# Swapping residues in an antibody against a Pectobacterium antitoxin

The target is an MbcA/ParS/Xre antitoxin family protein from Pectobacterium, or possibly one domain of it. Its binding site spans helices and loops and mixes charged and hydrophobic side chains.

Target sequence: MLSQVGNAAYAIEQAVALCEGDVSLAERWLSEPNRALEWKTPAEMLSSQSGIDEVLRLIKQLQHGVYR

Starting antibody Fv: VH: QITLKESGPTLVKPTQTLTLTCTVSGFSLTDHQIHWIRQPPGKALEWLGVIGSDGDKYYNAAFMSRLTITKDNSKNQVVLTMNNMDPVDTATYYCARLLRAIQTFPYWGQGTLVTVSS VL: DIQMTQSPSSLSASVGDRVTITCKASQDIEKFLAWYQQKPGKAPKLLIYDAKNRLTGVPDRFSGSGYGTDFTFTISSLQPEDIATYFCQQHEYSQYTFGQGTKLEIK

Predicted structure:
Amino acid sequence: MLSQVGNAAYAIEQAVALCEGDVSLAERWLSEPNRALEWKTPAEMLSSQSGIDEVLRLIKQLQHGVYR
Amino acid sequence: QITLKESGPTLVKPTQTLTLTCTVSGFSLTDHQIHWIRQPPGKALEWLGVIGSDGDKYYNAAFMSRLTITKDNSKNQVVLTMNNMDPVDTATYYCARLLRAIQTFPYWGQGTLVTVSS
Amino acid sequence: DIQMTQSPSSLSASVGDRVTITCKASQDIEKFLAWYQQKPGKAPKLLIYDAKNRLTGVPDRFSGSGYGTDFTFTISSLQPEDIATYFCQQHEYSQYTFGQGTKLEIK
């Protein structure tokens, strides 16, 4: 199985879901610096497994009752 | 189609308890946060509090002693209860849904004006 | 709490004019400022988030800028349907706070 490509693709799918299916919003969200990621972009985090895990954790926090 | 609608009494006497219901459609309360925000006539909006998807609650410190937010996921209803109403609490009361990706409110109910007078 | 102060409190302008509204935060809120439009008897409508990002479907005559404490909202060419009150909102902290609004009228 393609480990890094598959995991990054899943993170992108989850970002689109976070944006309620708005692909343009998700592309912007992925491309802009995010304070929870120490001002790195979610997209640049997707080049490593640890970065992918951090982005997925952030998305889960935003979905499940953390209003930040 | 996402909708929110506030309902409840429009006139309340000082010291009485206000109860408002937000009825939602087009999404599940198990997946989204519902916020209560009010607007006194001619003044700024004031954020009152939130009930999260898991039922966790957080209130504005200025109101927390007299504010309760509850929900019934199966009825698509979020309920605001505010004790000891005063004429300064006269406002239009809104429920709104947060878009978590951007931490702002693209979805609002139409609002309901509550007047508090003796 | 973070206080949001808008200027001016009201404004009259002609169709086609450039309109500018400012919003000042009492402390650094980085980029986390939104702009809403509110017409009489209606709920606020979100136009801009993160200081400069328009929501899908918002006309490009609406723009925003700023970082930190000082923010600007601009309508590049005022249209008749833009008569409304405009509010800023900080969205950095969970206890969201709003500006008092700027009432925009056509003269």
């Amino acid at each position: 199985m393609l480990s890094q490509v598959g995991n990054a693709a899943y993170a992108i799918e989850q970002a689109v879901a976070l944006c309620e299916g708005d692909v343009s919003l998700a592309e912007r969200w992925l491309s802009e610096p995010n304070r929870a990621l120490e001002w790195k972009t979610p997209a640049e985090m997707l080049s490593s497994q640890s970065g992918i895990d951090e982005v997925l954790r952030l998305i889960k926090q935003l979905q499940h009752g953390v209003y930040r | 189609q996402i909708t929110l609608k506030e309902s409840g009494p429009t006139l309340v006497k000082p010291t009485q308890t206000l109860t408002l219901t937000c009825t939602v459609s087009g999404f599940s309360l198990t997946d989204h946060q519902i916020h209560w925000i009010r607007q006194p006539p001619g003044k700024a909006l004031e954020w009152l509090g939130v009930i999260g998807s898991d039922g966790d609650k957080y209130y504005n410190a200025a109101f927390m002693s007299r504010l309760t937010i509850t929900k019934d996921n199966s009825k698509n209803q979020v309920v605001l209860t505010m004790n000891n109403m005063d004429p300064v609490d006269t406002a239009t009361y809104y429920c709104a849904r947060l878009l978590r990706a951007i931490q702002t409110f693209p979805y609002w109910g139409q609002g309901t004006l509550v007047t508090v007078s003796s | 709490d973070i206080q949001m102060t808008q200027s001016p409190s009201s404004l009259s302008a002609s169709v086609g004019d450039r309109v500018t509204i400012t919003c000042k935060a009492s402390q650094d809120i980085e980029k986390f400022l939104a702009w809403y439009q509110q017409k009489p008897g209606k709920a606020p409508k979100l136009l801009i988030y993160d200081a400069k990002n328009r929501l899908t479907g918002v006309p490009d005559r609406f723009s925003g800028s700023g970082y930190g404490t000082d923010f600007t909202f601009t309508i590049s060419s005022l249209q008749p349907e833009d008569i409304a009150t405009y509010f800023c909102q900080q969205h950095e902290y969970s206890q969201y706070t709003f500006g008092q609004g700027t009432k925009l009228e056509i003269k």

Numbering runs sequentially along each chain, without an antibody numbering scheme. Every structure and outcome here is a computed prediction, with nothing measured in a lab.

## Round 1: light-chain E30D/S94H

Q: What does light-chain E30D/S94H do to the starting design?

A: Predicted binding is far weaker. Originally, light-chain Glu30 forms a salt bridge with target Arg35 and lies against target Trp39, while light-chain Ser94 meets target Tyr67. The shorter aspartate may not reach its partners, but the variant cannot be placed reliably, and either swap could be responsible.

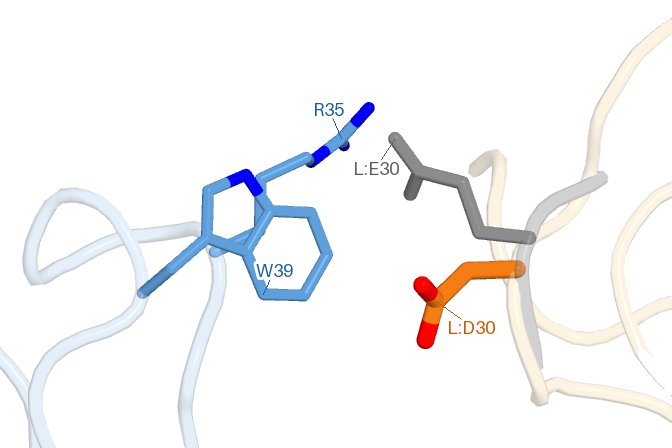
Light-chain E30D, with the old side chain gray, the new one orange, and target Arg35 and Trp39 blue. Here and below, any dashes link polar atoms that lie close in one sampled model; some don't hold up in repeat predictions, and the text doesn't count them.

## Round 2: heavy-chain Y58D

Q: How does heavy-chain Y58D fare?

A: Predicted affinity increases, making this the running best. The tyrosine rests against target Tyr67, whereas the aspartate only grazes target Val66. Reduced contact does not explain the gain.

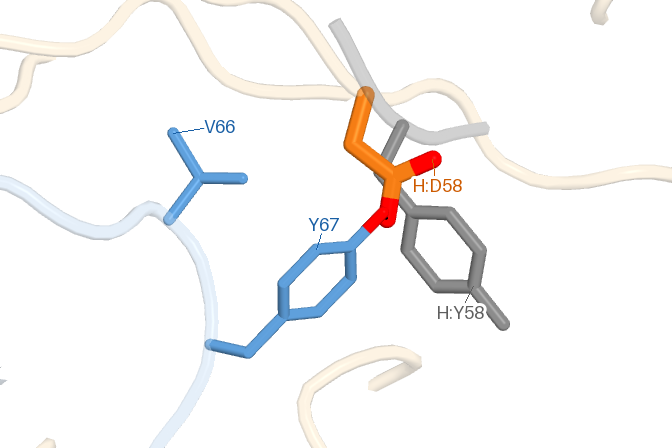
Heavy-chain Y58D with target Val66 and Tyr67.

## Round 3: heavy-chain Y107N/light-chain F32Q

Q: What follows from heavy-chain Y107N/light-chain F32Q?

A: The pair is predicted to be severely damaging. Light-chain Phe32 lies against target Arg35 and Trp39, and heavy-chain Tyr107 brushes target Glu20. Losing aromatic packing is a plausible cause, though both rings go at once and no dependable complex emerges.

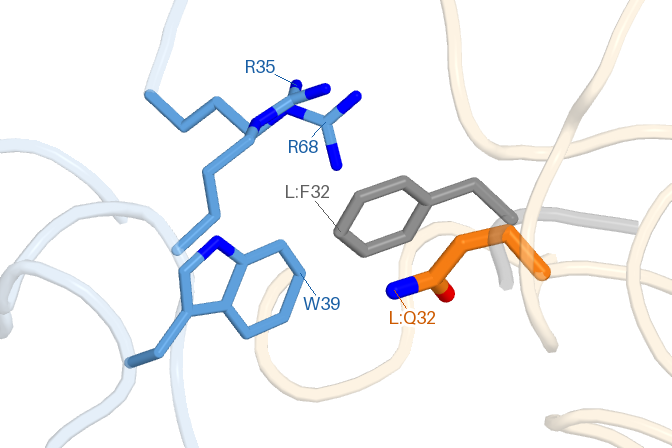
Light-chain F32Q with target Arg35, Trp39 and Arg68.

## Round 4: light-chain K31I/H91Y

Q: What is the effect of light-chain K31I/H91Y?

A: Predicted binding is stronger, and both swaps are kept. Light-chain Lys31 hydrogen-bonds to the backbone of target Pro33; isoleucine instead meets target Trp39, a suitable partner for a hydrophobic side chain. Neither residue at light-chain position 91 holds a steady target contact.

Target Glu32 loses a potentially repulsive neighbor, light-chain Asp50, and a hydrogen bond with light-chain Asn53. A backbone hydrogen bond from light-chain Glu92 to target Arg35 also goes. Better packing and less repulsion may outweigh the lost bonds, but neither swap can be credited alone.

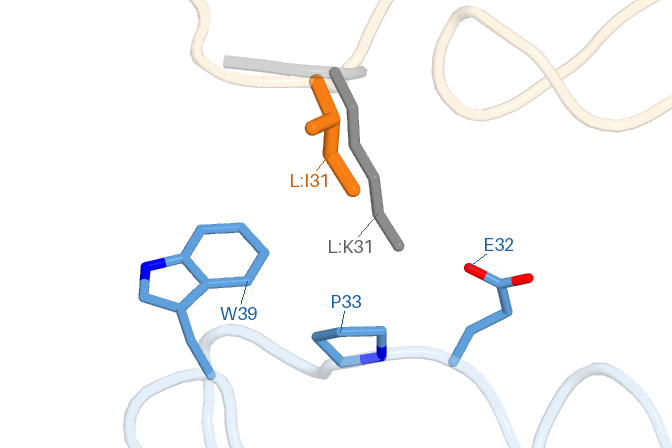
Light-chain K31I with target Glu32, Pro33 and Trp39.

## Round 5: heavy-chain D56W/light-chain Y91W

Q: How does the design respond to heavy-chain D56W/light-chain Y91W?

A: Predicted affinity decreases sharply. Beforehand, heavy-chain Asp56 contacts target Val66, and light-chain Tyr91 has no consistent target partner. Either bulky tryptophan might crowd its surroundings, but the modelled complex is too uncertain to tell.

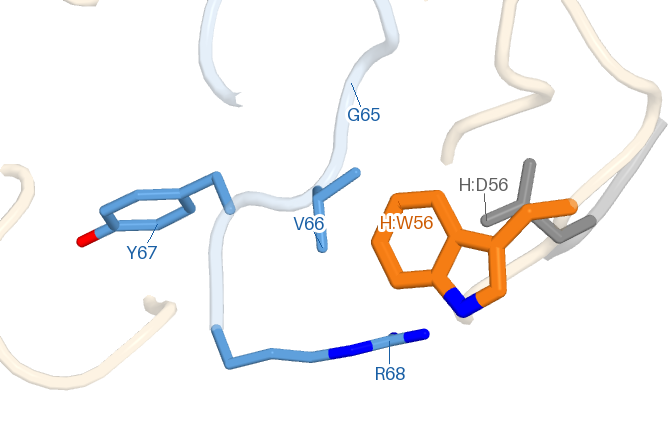
Heavy-chain D56W with target Gly65, Val66, Tyr67 and Arg68.

## Round 6: light-chain R54K

Q: What happens with light-chain R54K?

A: It is predicted to be tolerated, with no clear change, so the running best keeps arginine. Both residues hydrogen-bond to target Arg28 through their own backbone, which probably makes the side chain less important.

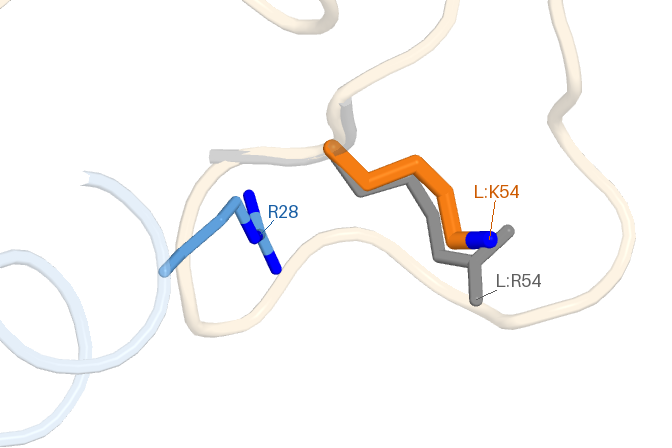
Light-chain R54K with target Arg28.

## Round 7: light-chain K52G

Q: How does light-chain K52G compare with the running best?

A: Predicted binding is much weaker. Glycine gives up the lysine's salt bridge to target Glu32, and light-chain Glu30 loses its packing against target Trp39. Both the missing charge and a more flexible loop may contribute.

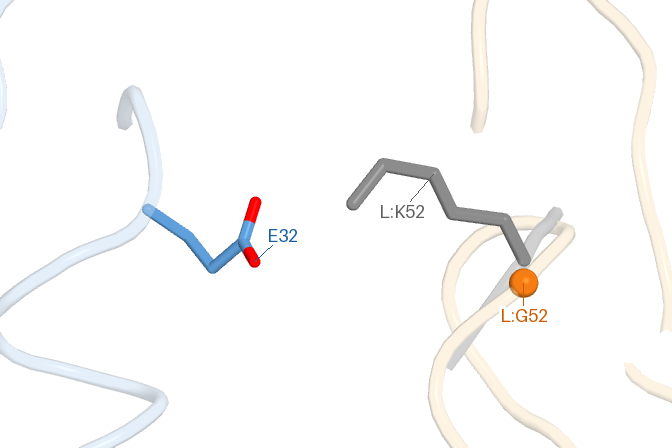
Light-chain K52G with target Glu32.

## Round 8: heavy-chain H32F/light-chain L55F

Q: What comes of heavy-chain H32F/light-chain L55F?

A: The pair is predicted to be advantageous and joins the running best. Heavy-chain Phe32 sits against target Glu20, which the histidine only skims, and heavy-chain Leu99 switches from that glutamate to target Leu25. Light-chain position 55 has no steady target contact before or after. Snugger hydrophobic packing may explain the gain, although the swaps are not tested separately.

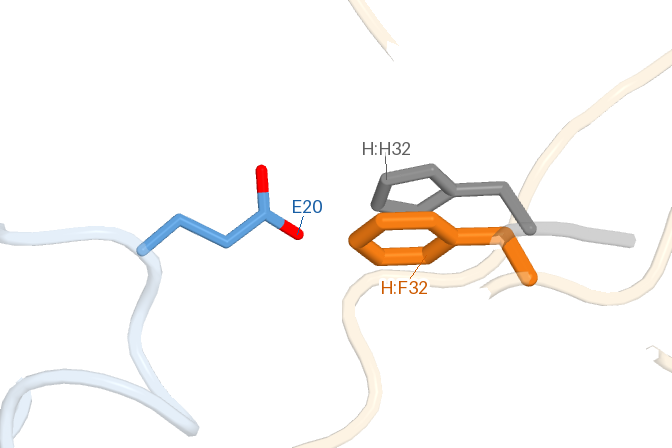
Heavy-chain H32F with target Glu20.

## Round 9: heavy-chain Y107S

Q: What does heavy-chain Y107S do?

A: Predicted affinity decreases steeply. The tyrosine hardly reaches target Glu20 and serine makes no lasting contact, yet the interface rearranges. Heavy-chain Leu99 returns from target Leu25 to Glu20, while heavy-chain Ala101 and Gln103 lose target Cys19 and Leu62, respectively. New contacts from heavy-chain Gln33 and Asp56 to target Gly65 and Val66 do not compensate. The ring may help hold the CDR-H3 loop in shape.

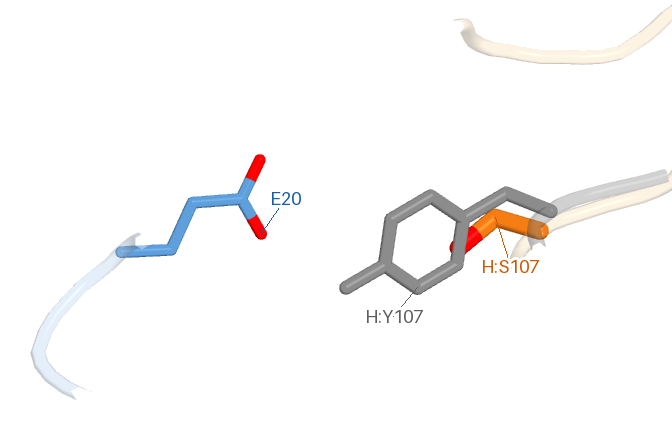
Heavy-chain Y107S with target Glu20.

## Round 10: heavy-chain R100Y/light-chain F32E

Q: How does heavy-chain R100Y/light-chain F32E turn out?

A: It is predicted to be highly damaging. Heavy-chain Tyr100 keeps the arginine's contacts with target Leu62 and Gln63 and adds target Leu18. Light-chain Glu32, however, loses target Trp39 and scarcely meets target Arg35, despite their opposite charges. This suggests, without proving, that the missing phenylalanine is the problem.

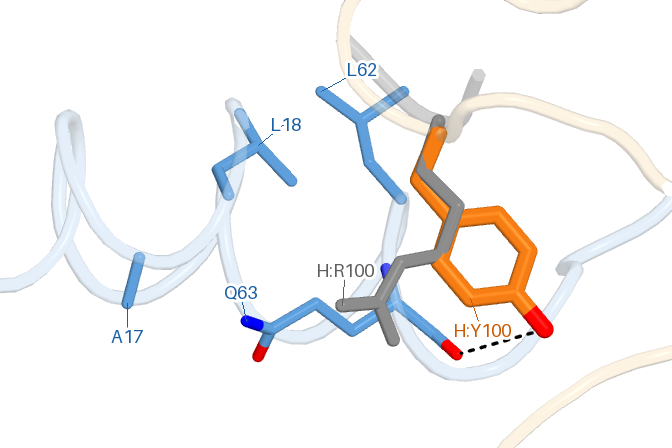
Heavy-chain R100Y with target Ala17, Leu18, Leu62 and Gln63.

## Round 11: light-chain N53D

Q: What is the result of light-chain N53D?

A: Predicted binding is weaker. Like asparagine, aspartate rests against target Arg28, but it also puts a negative charge near target Glu32, which probably repels it.

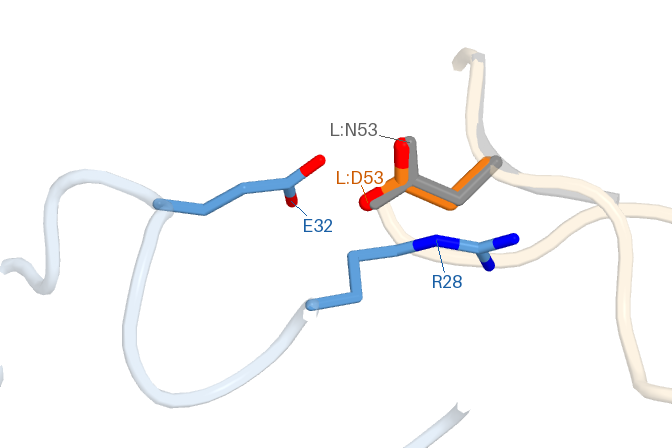
Light-chain N53D with target Arg28 and Glu32.

## Round 12: heavy-chain R97S/light-chain I31A

Q: Where does heavy-chain R97S/light-chain I31A lead?

A: Predicted affinity decreases greatly. The small replacements are poorly suited to keep heavy-chain Arg97's salt bridge with target Glu20 or light-chain Ile31's packing against target Trp39. Either loss could matter, but there is no trustworthy structure to inspect.

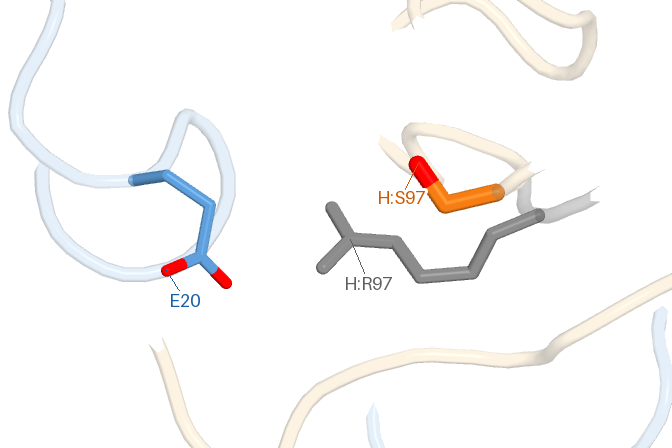
Heavy-chain R97S with target Glu20.

## Round 13: light-chain N53K

Q: How does light-chain N53K fare?

A: The swap is predicted to be very damaging. Lysine might seem a good partner for target Glu32, but the asparagine it replaces touches the positive target Arg28. Repulsion or crowding there is possible, though the new contacts cannot be modelled reliably.

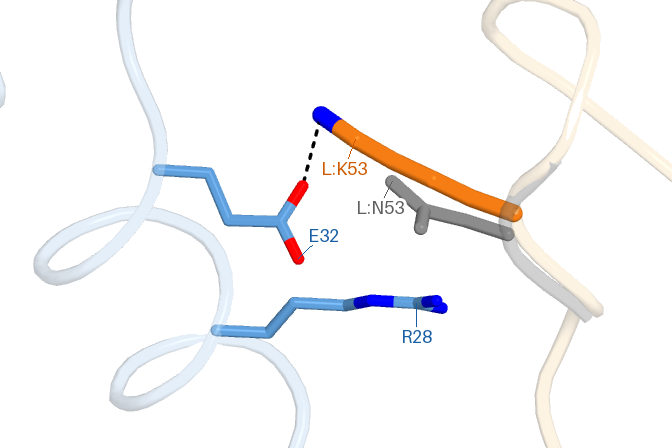
Light-chain N53K with target Arg28 and Glu32.

## Round 14: light-chain I31V/Y49R

Q: What happens with light-chain I31V/Y49R?

A: Predicted binding is far weaker. Valine trims the side chain facing target Trp39, while arginine replaces a framework ring that lies against target Leu25. A charge probably suits that leucine poorly, but the antibody's placement is uncertain and neither swap is isolated.

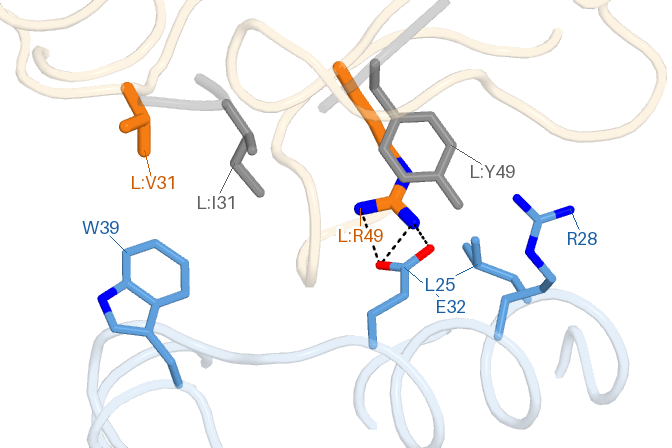
Light-chain I31V/Y49R with target Leu25, Arg28, Glu32 and Trp39.

## Round 15: heavy-chain A101G

Q: What is the effect of heavy-chain A101G?

A: Predicted affinity decreases. Alanine nestles against target Leu18 and Cys19, whereas glycine only brushes them and target Trp29. Heavy-chain Leu99 and Arg100 pick up target Cys19 and Leu18, respectively, while heavy-chain Gln103 loses target Leu62. Alanine's methyl group likely fills space and steadies the loop.

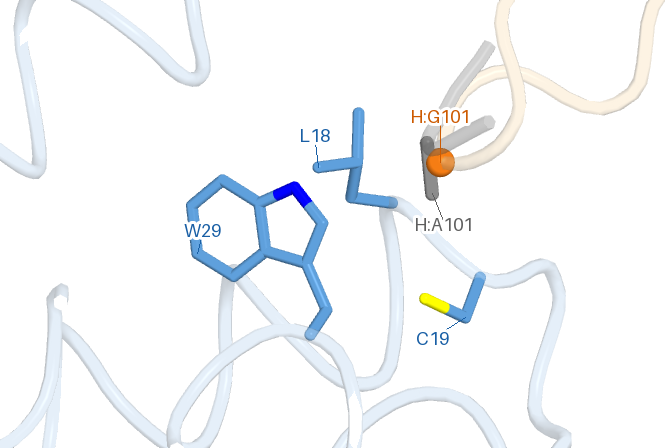
Heavy-chain A101G with target Leu18, Cys19 and Trp29.

## Round 16: heavy-chain Q33N

Q: How does the design respond to heavy-chain Q33N?

A: Predicted affinity is about the same, and the swap is not kept. Glutamine lightly touches target Gly65 and Val66, and the shorter asparagine only the former, so there seems little to lose.

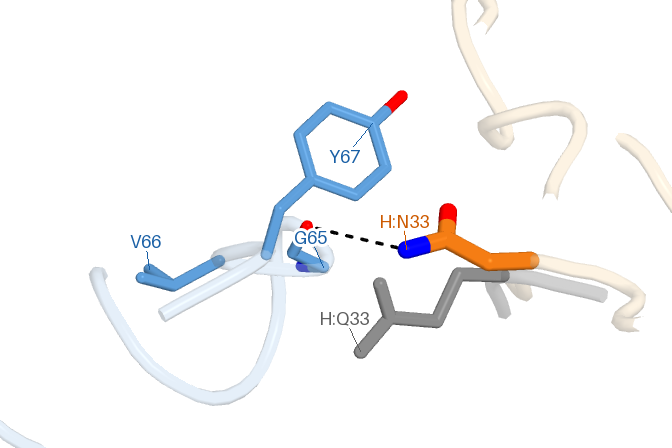
Heavy-chain Q33N with target Gly65, Val66 and Tyr67.

## Round 17: light-chain F32Y/N53H

Q: What comes of light-chain F32Y/N53H?

A: The pair is predicted to be tolerated, leaving the running best in place. Tyrosine preserves the aromatic packing against target Arg35 and Trp39. Histidine keeps target Arg28 and also meets target Glu32, which loses its salt bridge with light-chain Lys52. Gains and losses may cancel, so that bridge does not appear indispensable.

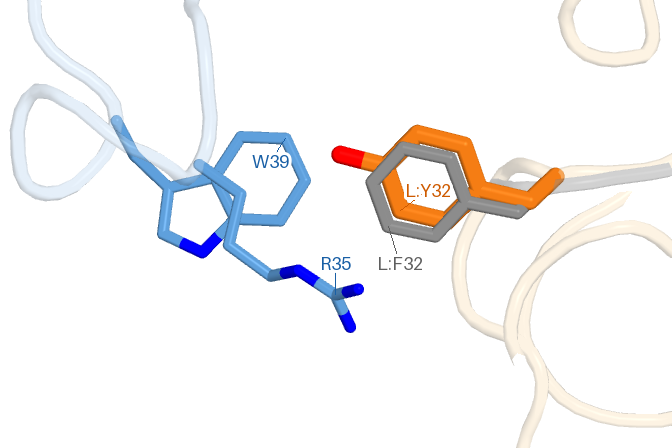
Light-chain F32Y with target Arg35 and Trp39.

## What the target wants from a binder

The overall best comes from round 8 and carries heavy-chain H32F/Y58D and light-chain K31I/L55F/H91Y. Its predicted binding is far stronger than the starting design's, and its interface is modelled with moderate confidence.

Final sequence: VH: QITLKESGPTLVKPTQTLTLTCTVSGFSLTDFQIHWIRQPPGKALEWLGVIGSDGDKDYNAAFMSRLTITKDNSKNQVVLTMNNMDPVDTATYYCARLLRAIQTFPYWGQGTLVTVSS VL: DIQMTQSPSSLSASVGDRVTITCKASQDIEIFLAWYQQKPGKAPKLLIYDAKNRFTGVPDRFSGSGYGTDFTFTISSLQPEDIATYFCQQYEYSQYTFGQGTKLEIK

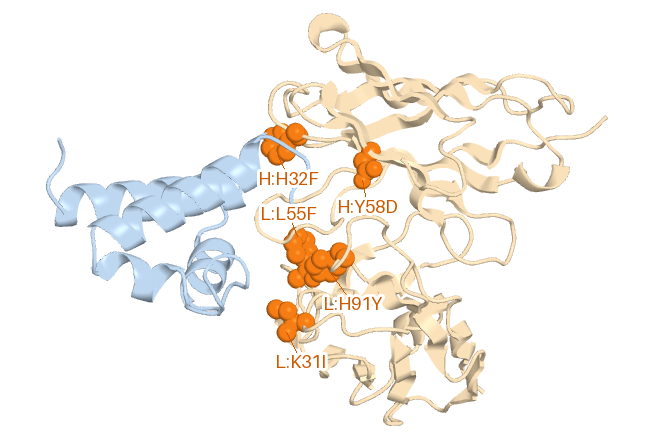
The whole final complex, with the target pale blue, the binder pale orange, and side chains that differ from the start as orange spheres.

On the light chain, the predictions favor hydrophobic Ile31 and an aromatic ring at position 32 against target Trp39, with light-chain Glu30 and Glu92 pairing with target Arg35. They also favor light-chain Tyr49 against target Leu25, light-chain Lys52 near target Glu32, and an uncharged light-chain residue 53 beside target Arg28.

On the heavy chain, they favor positive Arg97 and aromatic Phe32 at target Glu20, and small, nonpolar Ala101 against target Leu18 and Cys19. Heavy-chain Leu99 adds packing at target Leu25, and heavy-chain Arg100 and Gln103 at target Leu62. Heavy-chain Asp58 and Tyr107 are preferred despite little direct contact.

Several of these preferences rest on paired swaps or modelled contacts alone. Overall, the predictions favor avoiding glycine at light-chain 52 and heavy-chain 101, either charge at light-chain 53, tryptophans together at heavy-chain 56 and light-chain 91, and the loss of rings at light-chain 32 and 49 or heavy-chain 107.